# Interface variants of a minibinder against a bacterial CobQ/CobB/MinD/ParA domain protein

The target is a bacterial CobQ/CobB/MinD/ParA nucleotide binding domain-containing protein.

Target sequence: MKTIVIASQKGGAGKTTLAAHLAVTAEQEGAGPAVLIDTDPQGSLSAWWNSREADTPALASASLAELATKLEGLAAAGFKLAVIDTPPAITAAIRDVVKLADLVLIPTRPSPHDLRAVGSTVDIAQEAGRPFAFAVTQAKPTARLTVQAVAALSAHGAVAPAIVHDRVDYAASMVDGRTVSETDAKSRSAEEMRQLLSFVLERLHVKTKTKKKETV

Starting binder sequence: PELQEQVDFHKRLYELAGRDDPLRRAYIAKSFRRLWREAENDPSIRRQLTRYAREWGLEDQVGFIN

Computed backbone of the complex, before any changes:
């Protein structure tokens, strides 16, 4: 089983939205069975899942103290991908969660304030010896700041080439427990999520169904 | 074939996760509702789903047991 930890220092970077969308897209792309892990039992991720009609991805909750044991049980049950939505802000326990990651995904808004805050999340991932990458989130479609943000983040580590733009459909799709790829699979938002997932799965060395073709 | 593999997956999940995890029980029940619909022409799968739902105390959550 491969484990993605979505971590950022700042609340409002879109961790819950990103977790839900990546896990749903992963199921659609054949990288499942996937499990979403909400580390806050009263968190937005569990509320979204409870309103959901579909049964995939699965949902589990864990305290940060239980997380390692929970992941072992989920792997033994046959899950292939875990996506962990971490609490906002730095806590003493976040270091232990990062140690469990096969990839730390760091959602970052393209604002100067958010860019100044990434260093401590990067330090935590580096201290744990864990791979990390940035995902630029809530970007304006034509904003020059997005180009500058990619350049600044590239000084720290890998940046996903897919930019997650500031679009209403991300939040609107989640009102009834869906994602953008379920409300409109042909939308630009759905394509962004597929491209982001492709980058993430490549970093995890996870193959999809379309990769298995051989030629004679 | 694929339906049987999904039934077996949920059996492993229930056995490994313990009977008392409410979120895992909710996930299994939601999956069983889907599998029941997909097994419209597979009485063996539908019998297994009914048996496991009864054994695991999920009768009121799955919606296909009277």
């Amino acid at each position: 089983m491969k484990t993605i930890v979505i971590a950022s220092q700042k609340g409002g970077a879109g961790k819950t939205t990103l977790a839900a969308h990546l896990a749903v897209t992963a199921e659609q792309e054949g990288a499942g069975p996937a499990v979403l892990i909400d580390t806050d039992p009263q968190g937005s991720l569990s509320a979204w899942w409870n309103s959901r009609e579909a049964d995939t991805p699965a949902l589990a909750s864990a305290s940060l103290a239980e997380l390692a044991t929970k992941l072992e049980g989920l792997a033994a049950a046959g899950f292939k991908l875990a996506v962990i939505d971490t609490p906002p802000a730095i806590t003493a326990a976040i270091r232990d969660v990062v140690k469990l990651a096969d990839l730390v995904l760091i959602p970052t808004r393209p604002s100067p304030h958010d860019l100044r805050a990434v260093g401590s999340t990067v330090d935590i991932a580096q201290e744990a010896g864990r791979p990390f990458a940035f995902a630029v989130t809530q970007a304006k479609p034509t904003a020059r700041l997005t180009v500058q943000a990619v350049a600044a983040l590239s000084a720290h580590g890998a940046v996903a080439p897919a930019i997650v733009h500031d679009r209403v459909d991300y939040a609107a799709s989640m009102v009834d427990g869906r994602t953008v790829s379920e409300t409109d699979a042909k939308s630009r938002s759905a394509e962004e999520m597929r491209q982001l997932l492709s980058f993430v799965l490549e970093r995890l060395h996870v193959k999809t169904k379309t990769k298995k073709k051989e030629t004679v | 074939p694929e339906l049987q593999e999904q039934v077996d997956f949920h059996k492993r999940l229930y056995e490994l996760a313990g009977r008392d995890d409410p979120l895992r029980r909710a996930y299994i029940a939601k999956s069983f509702r889907r599998l029941w619909r997909e097994a419209e022409n597979d009485p063996s799968i539908r019998r297994q789903l009914t048996r496991y739902a009864r054994e695991w105390g999920l009768e009121d959550q799955v919606g296909f047991i009277n």

All structures here are computer models, and every effect on binding is predicted from them rather than measured.

## 1. R34L

R34L ranks lower than the starting design, which remains the running best. Arg34, on binder helix 2, packs against target Asp55 and forms a salt bridge with it. Leucine cannot pair with that carboxylate, a plausible cause of the loss, although the mutant has no reliably modelled pose.

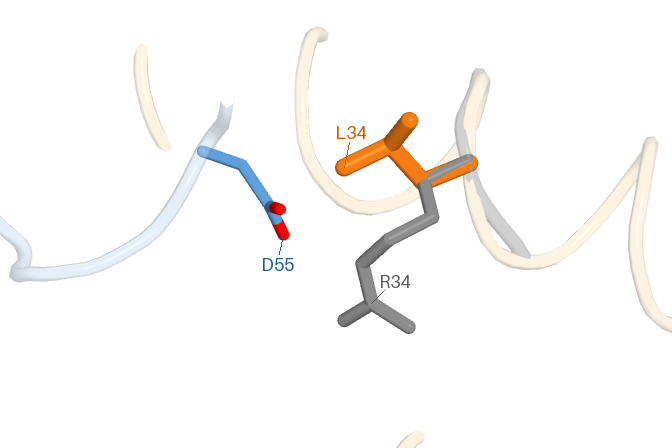
R34L overlaid on the earlier pose near target Asp55, with the old side chain gray, the new one orange and the target blue. Here and below, any dashes link polar atoms that lie close in one sampled model; the discussion ignores those that don't recur across predictions.

## 2. F9I + K30F

Predicted affinity is lower with F9I + K30F. Binder Phe9 rests on target Pro33, Ala77, Gly78 and Phe79, while binder Lys30 hydrogen-bonds to the backbone of target Trp49 and Arg52. Isoleucine offers less surface, and phenylalanine has no side-chain donor. The mutant's placement is uncertain, and either change could be responsible.

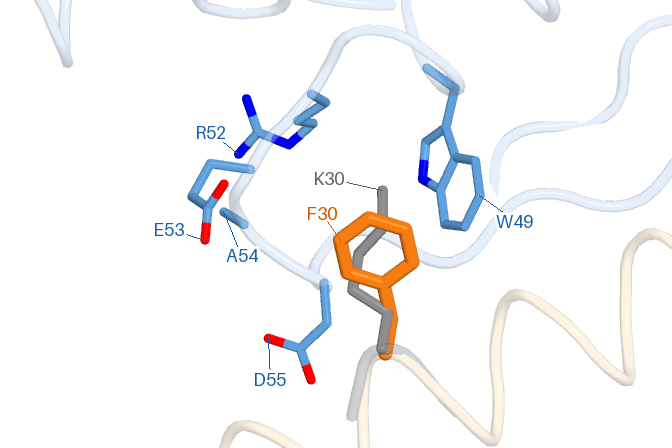
K30F laid onto the earlier pose, with target Trp49 and Arg52 through Asp55.

## 3. L16N + R24W

L16N + R24W gives a predicted gain and becomes the running best. Binder Arg24 sits near the like charge of target Lys70, whereas tryptophan packs against target Leu59, Ala60 and Leu74. On helix 1, binder Asn16 keeps leucine's contact with target Ala76 but loses Ala77. Trading repulsion for nonpolar packing is the likelier benefit, though neither change is tested alone.

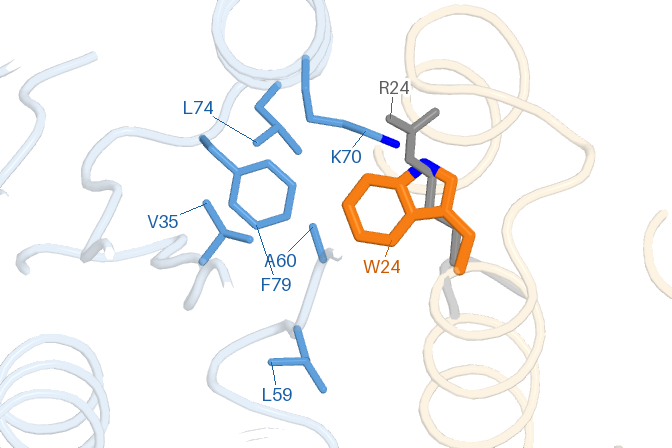
R24W among target Leu59, Ala60, Lys70 and Leu74.

## 4. R12L + D21Y

R12L + D21Y ranks far lower and is dropped. In the running best, binder Arg12 hydrogen-bonds to the backbone of target Ala77. Asp21, in the binder's loop, bonds to target Ser61 and forms a salt bridge with target Lys70. No dependable pose emerges for the mutant, but losing the donor, the negative charge or both could explain the result.

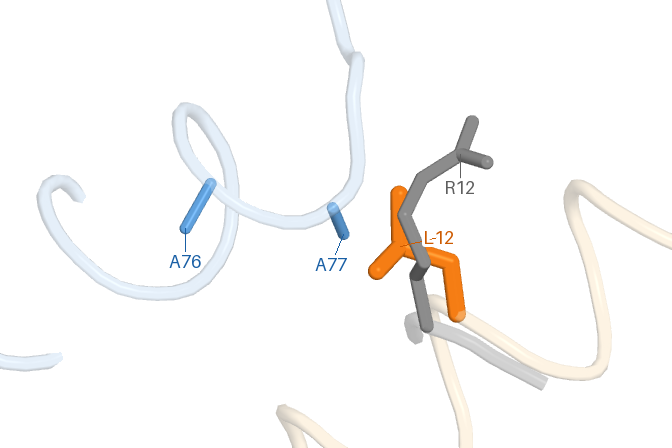
R12L beside target Ala76 and Ala77.

## 5. L23G

L23G is predicted to boost binding and is carried forward. Leu23, on binder helix 2, lies against target Leu59 and Ser61, while glycine only grazes Leu59. Elsewhere, binder Ala17 gains contact with target Gly73, and binder Tyr27 loses contact with target Asp55. The branched leucine may fit awkwardly, so that removing it lets the neighbouring loop settle against the target.

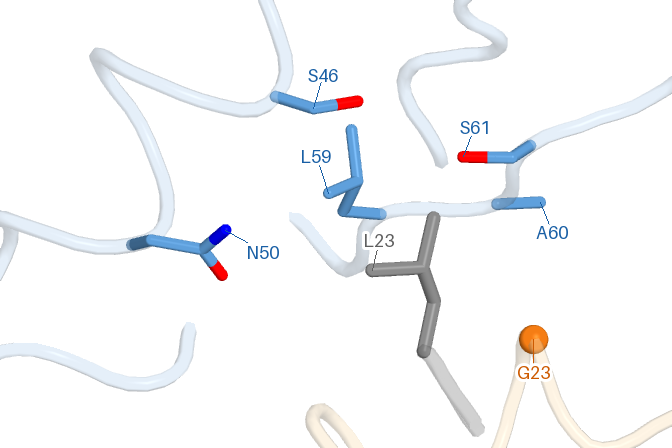
L23G facing target Leu59, Ala60 and Ser61.

## 6. A26I

A26I brings a predicted loss, so alanine stays. Binder Ala26 scarcely reaches target Trp49, and isoleucine packs against that ring. Added nonpolar contact would ordinarily help, so the contacts do not explain this outcome.

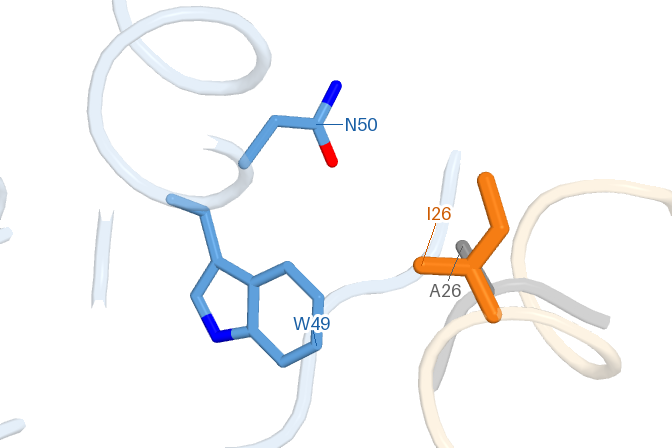
A26I next to target Trp49 and Asn50.

## 7. W24Y + K30V

With W24Y + K30V, predicted affinity is far lower, and the running best stands. Binder Trp24 contacts target Val35, Ala60 and Leu74, a nonpolar patch that may suit a tyrosine hydroxyl poorly. Valine cannot reproduce the bonds from binder Lys30 to the backbone of target Trp49 and Arg52. The mutant cannot be placed with confidence, and the two effects are not separable.

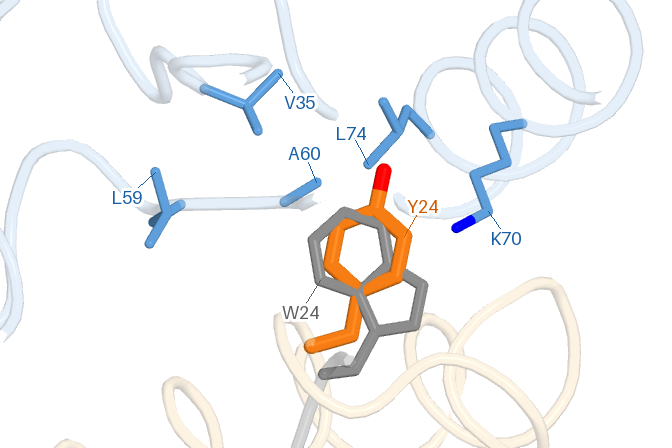
W24Y superimposed on the earlier pose, with target Val35, Ala60 and Leu74.

## 8. F9Y + Y27G

F9Y + Y27G produces a large predicted loss. Binder Phe9 covers target Pro33, Gly78 and Phe79, and binder Tyr27 lies against target Trp49 and Ala58. The changes add a hydroxyl to one ring and delete the other, and glycine may also loosen helix 2. These remain inferences, since the mutant's pose is unresolved.

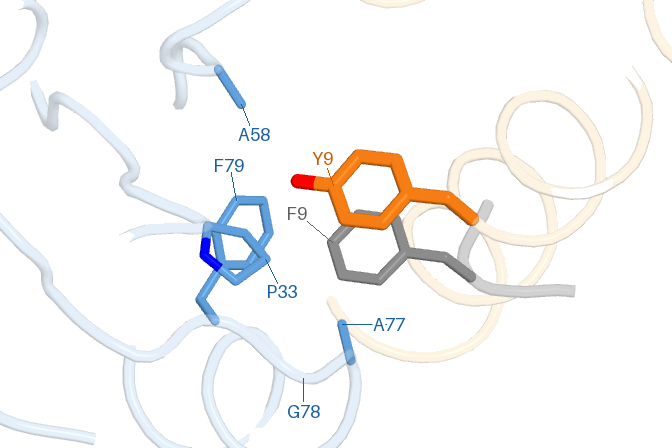
F9Y near target Pro33, Gly78 and Phe79.

## 9. Y27L

Y27L alone ranks far lower than the running best. Leucine is hydrophobic, but shorter than tyrosine and not flat, and the mutant yields no trustworthy pose. This suggests that an aromatic ring at binder position 27 better fits the surface formed by target Trp49 and Ala58.

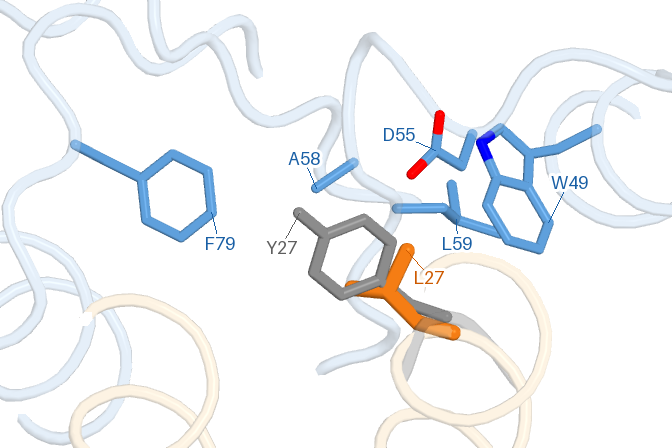
Y27L with target Trp49, Asp55 and Ala58.

## 10. L13K + S31A

L13K + S31A is predicted to diminish binding sharply. Binder Lys13 still touches target Ala77 and Phe79, but brings a charge to that nonpolar site. Binder Ala31 stays against target Asp55 without serine's hydrogen bond. Binder Phe9 also loses its packing on target Pro33, Gly78 and Phe79. New contacts from binder Asp21 to target Ala60 and Ser61 apparently do not compensate, and neither change is kept.

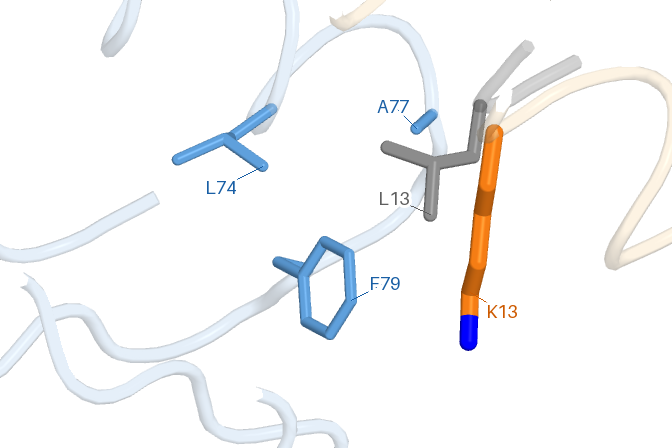
L13K beside target Leu74, Ala77 and Phe79.

## 11. G23L + A26G

The mutant G23L + A26G ranks lower. The restored binder Leu23 meets target Ser61, and binder Tyr27 regains target Asp55, while binder Gly26 makes no steady contact. The result agrees with the earlier preference for glycine over leucine at position 23, although glycine at 26 could also weaken the helix.

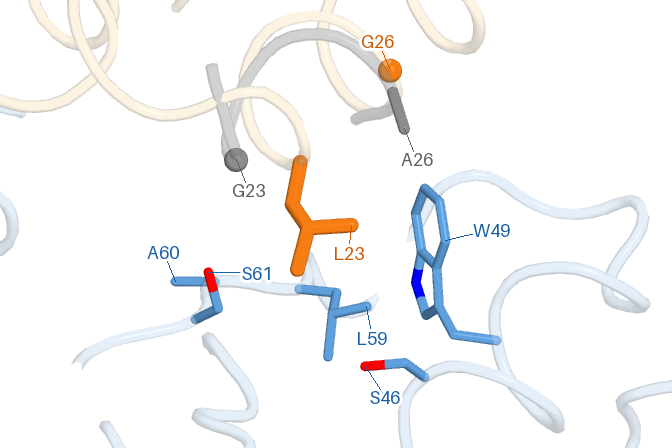
G23L + A26G opposite target Trp49, Leu59 and Ser61.

## 12. L13V + W24L

L13V + W24L ranks far higher and becomes the running best. Binder Val13 retains the contacts with target Ala77 and Phe79. Binder Leu24 keeps target Ala60 and Leu74, exchanges Val35 for Leu59, and forms a backbone-to-backbone hydrogen bond with that strand residue.

In the loop, binder Ala17 gains a backbone hydrogen bond to target Lys70 and packing on target Leu74, and binder Asp21 reaches target Ala60. Smaller hydrophobic side chains may let the binder sit closer, but the credit belongs to the pair.

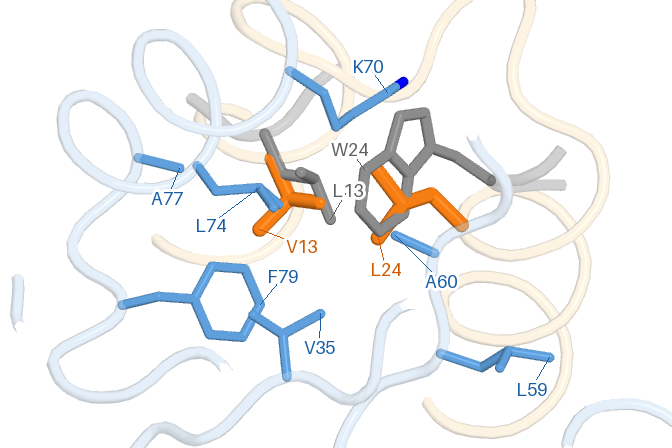
L13V + W24L among target Leu59, Ala60, Leu74, Ala77 and Phe79.

## 13. Y27F

Y27F leaves predicted affinity about the same, and tyrosine is retained. Either ring at binder position 27 packs against target Trp49, Asp55 and Ala58. The hydroxyl therefore seems dispensable, with the ring supplying the useful contact.

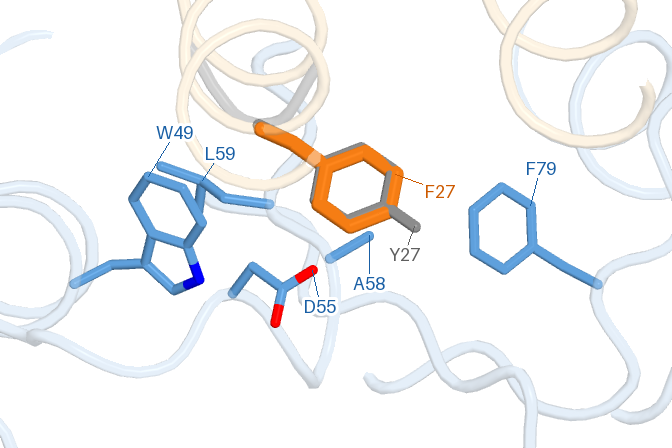
Y27F against target Trp49, Asp55 and Ala58.

## 14. G23M + A26I

G23M + A26I ranks about level with the running best and is not adopted. The backbone hydrogen bond from binder Gly23 to target Ser61 gives way to methionine packing on target Trp49, Leu59, Ala60 and Ser61. Binder Ile26 again meets target Trp49, binder Phe9 gains target Ala77, and binder Asp21 adds a hydrogen bond to target Ser61. Since A26I alone ranks lower in an earlier background, the flexible, unbranched methionine may be offsetting its cost.

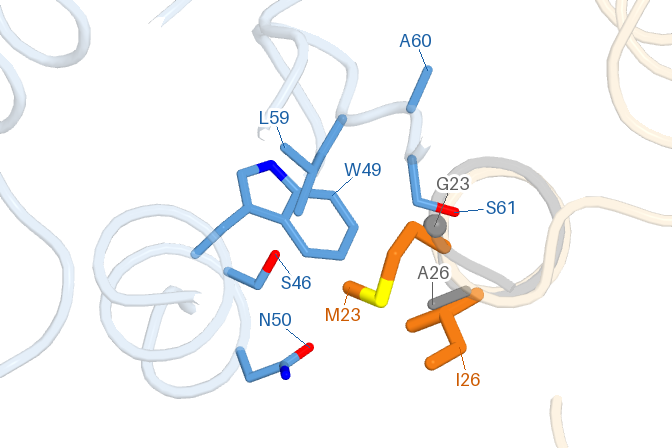
G23M + A26I with target Trp49, Leu59, Ala60 and Ser61.

## 15. A26L + S31L

For A26L + S31L, the predicted loss is large. Binder Leu26 only brushes target Trp49 and Asn50, adding little over alanine. Binder Leu31 puts a nonpolar group against target Asp55, where serine supplies a hydrogen bond. Both mutants lacking Ser31 fall steeply, which points to that bond, though each carries a second change.

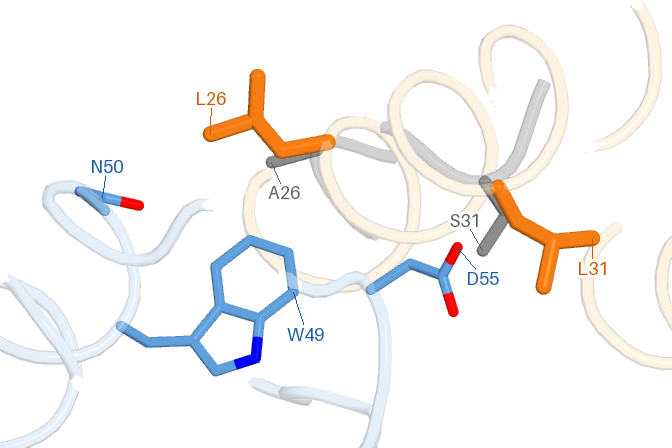
A26L + S31L near target Trp49, Asn50 and Asp55.

## 16. N16Y + Y27L

N16Y + Y27L is predicted to diminish binding and is set aside. Binder Tyr16 keeps asparagine's contacts with target Gly73 and Ala76, and binder Leu27 still reaches target Trp49, Asp55 and Ala58. However, packing is lost between binder Val13 and target Ala77, and between binder Leu24 and target Leu59. Removing the ring at 27 may shift the binder, although Tyr16 could contribute.

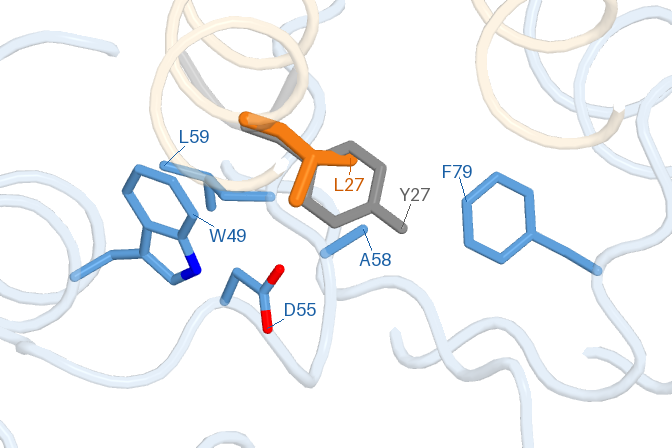
Y27L beside target Trp49, Asp55 and Ala58.

## The best design and what the target favors

The overall best is mutant 12, which carries L13V + L16N + L23G + R24L relative to the start and ranks far higher than it.

Final binder sequence: PELQEQVDFHKRVYENAGRDDPGLRAYIAKSFRRLWREAENDPSIRRQLTRYAREWGLEDQVGFIN

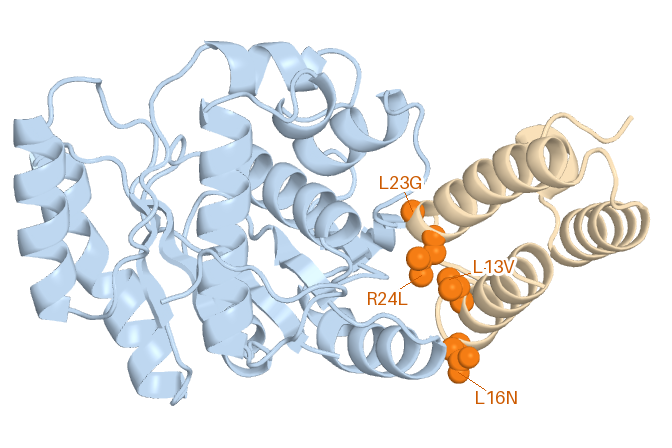
The final complex, with the target pale blue, the binder pale orange and side chains that differ from the start as orange spheres.

On binder helix 1, the predictions favor nonpolar packing around target Phe79, supplied by binder Phe9 and Val13, with binder Arg12 bonding to the backbone of target Ala77. Near target Lys70, they favor an acidic binder residue at 21 and a compact hydrophobic one at 24. Binder Gly23 and Leu24 hydrogen-bond through their backbones to the target strand, and methionine at 23 is tolerated alongside Ile26.

Further along binder helix 2, the preferred residues are alanine at 26, tyrosine or phenylalanine at 27 against target Trp49, and lysine at 30 to bond with the target backbone. Target Asp55 is best served by polar partners, binder Ser31 and Arg34.

Single changes argue against leucine at binder positions 23, 27 and 34, and against isoleucine alone at 26. Less directly, paired changes advise against positive charge at 13 or 24 and against giving up the polar bonds made at 12, 21, 30 and 31.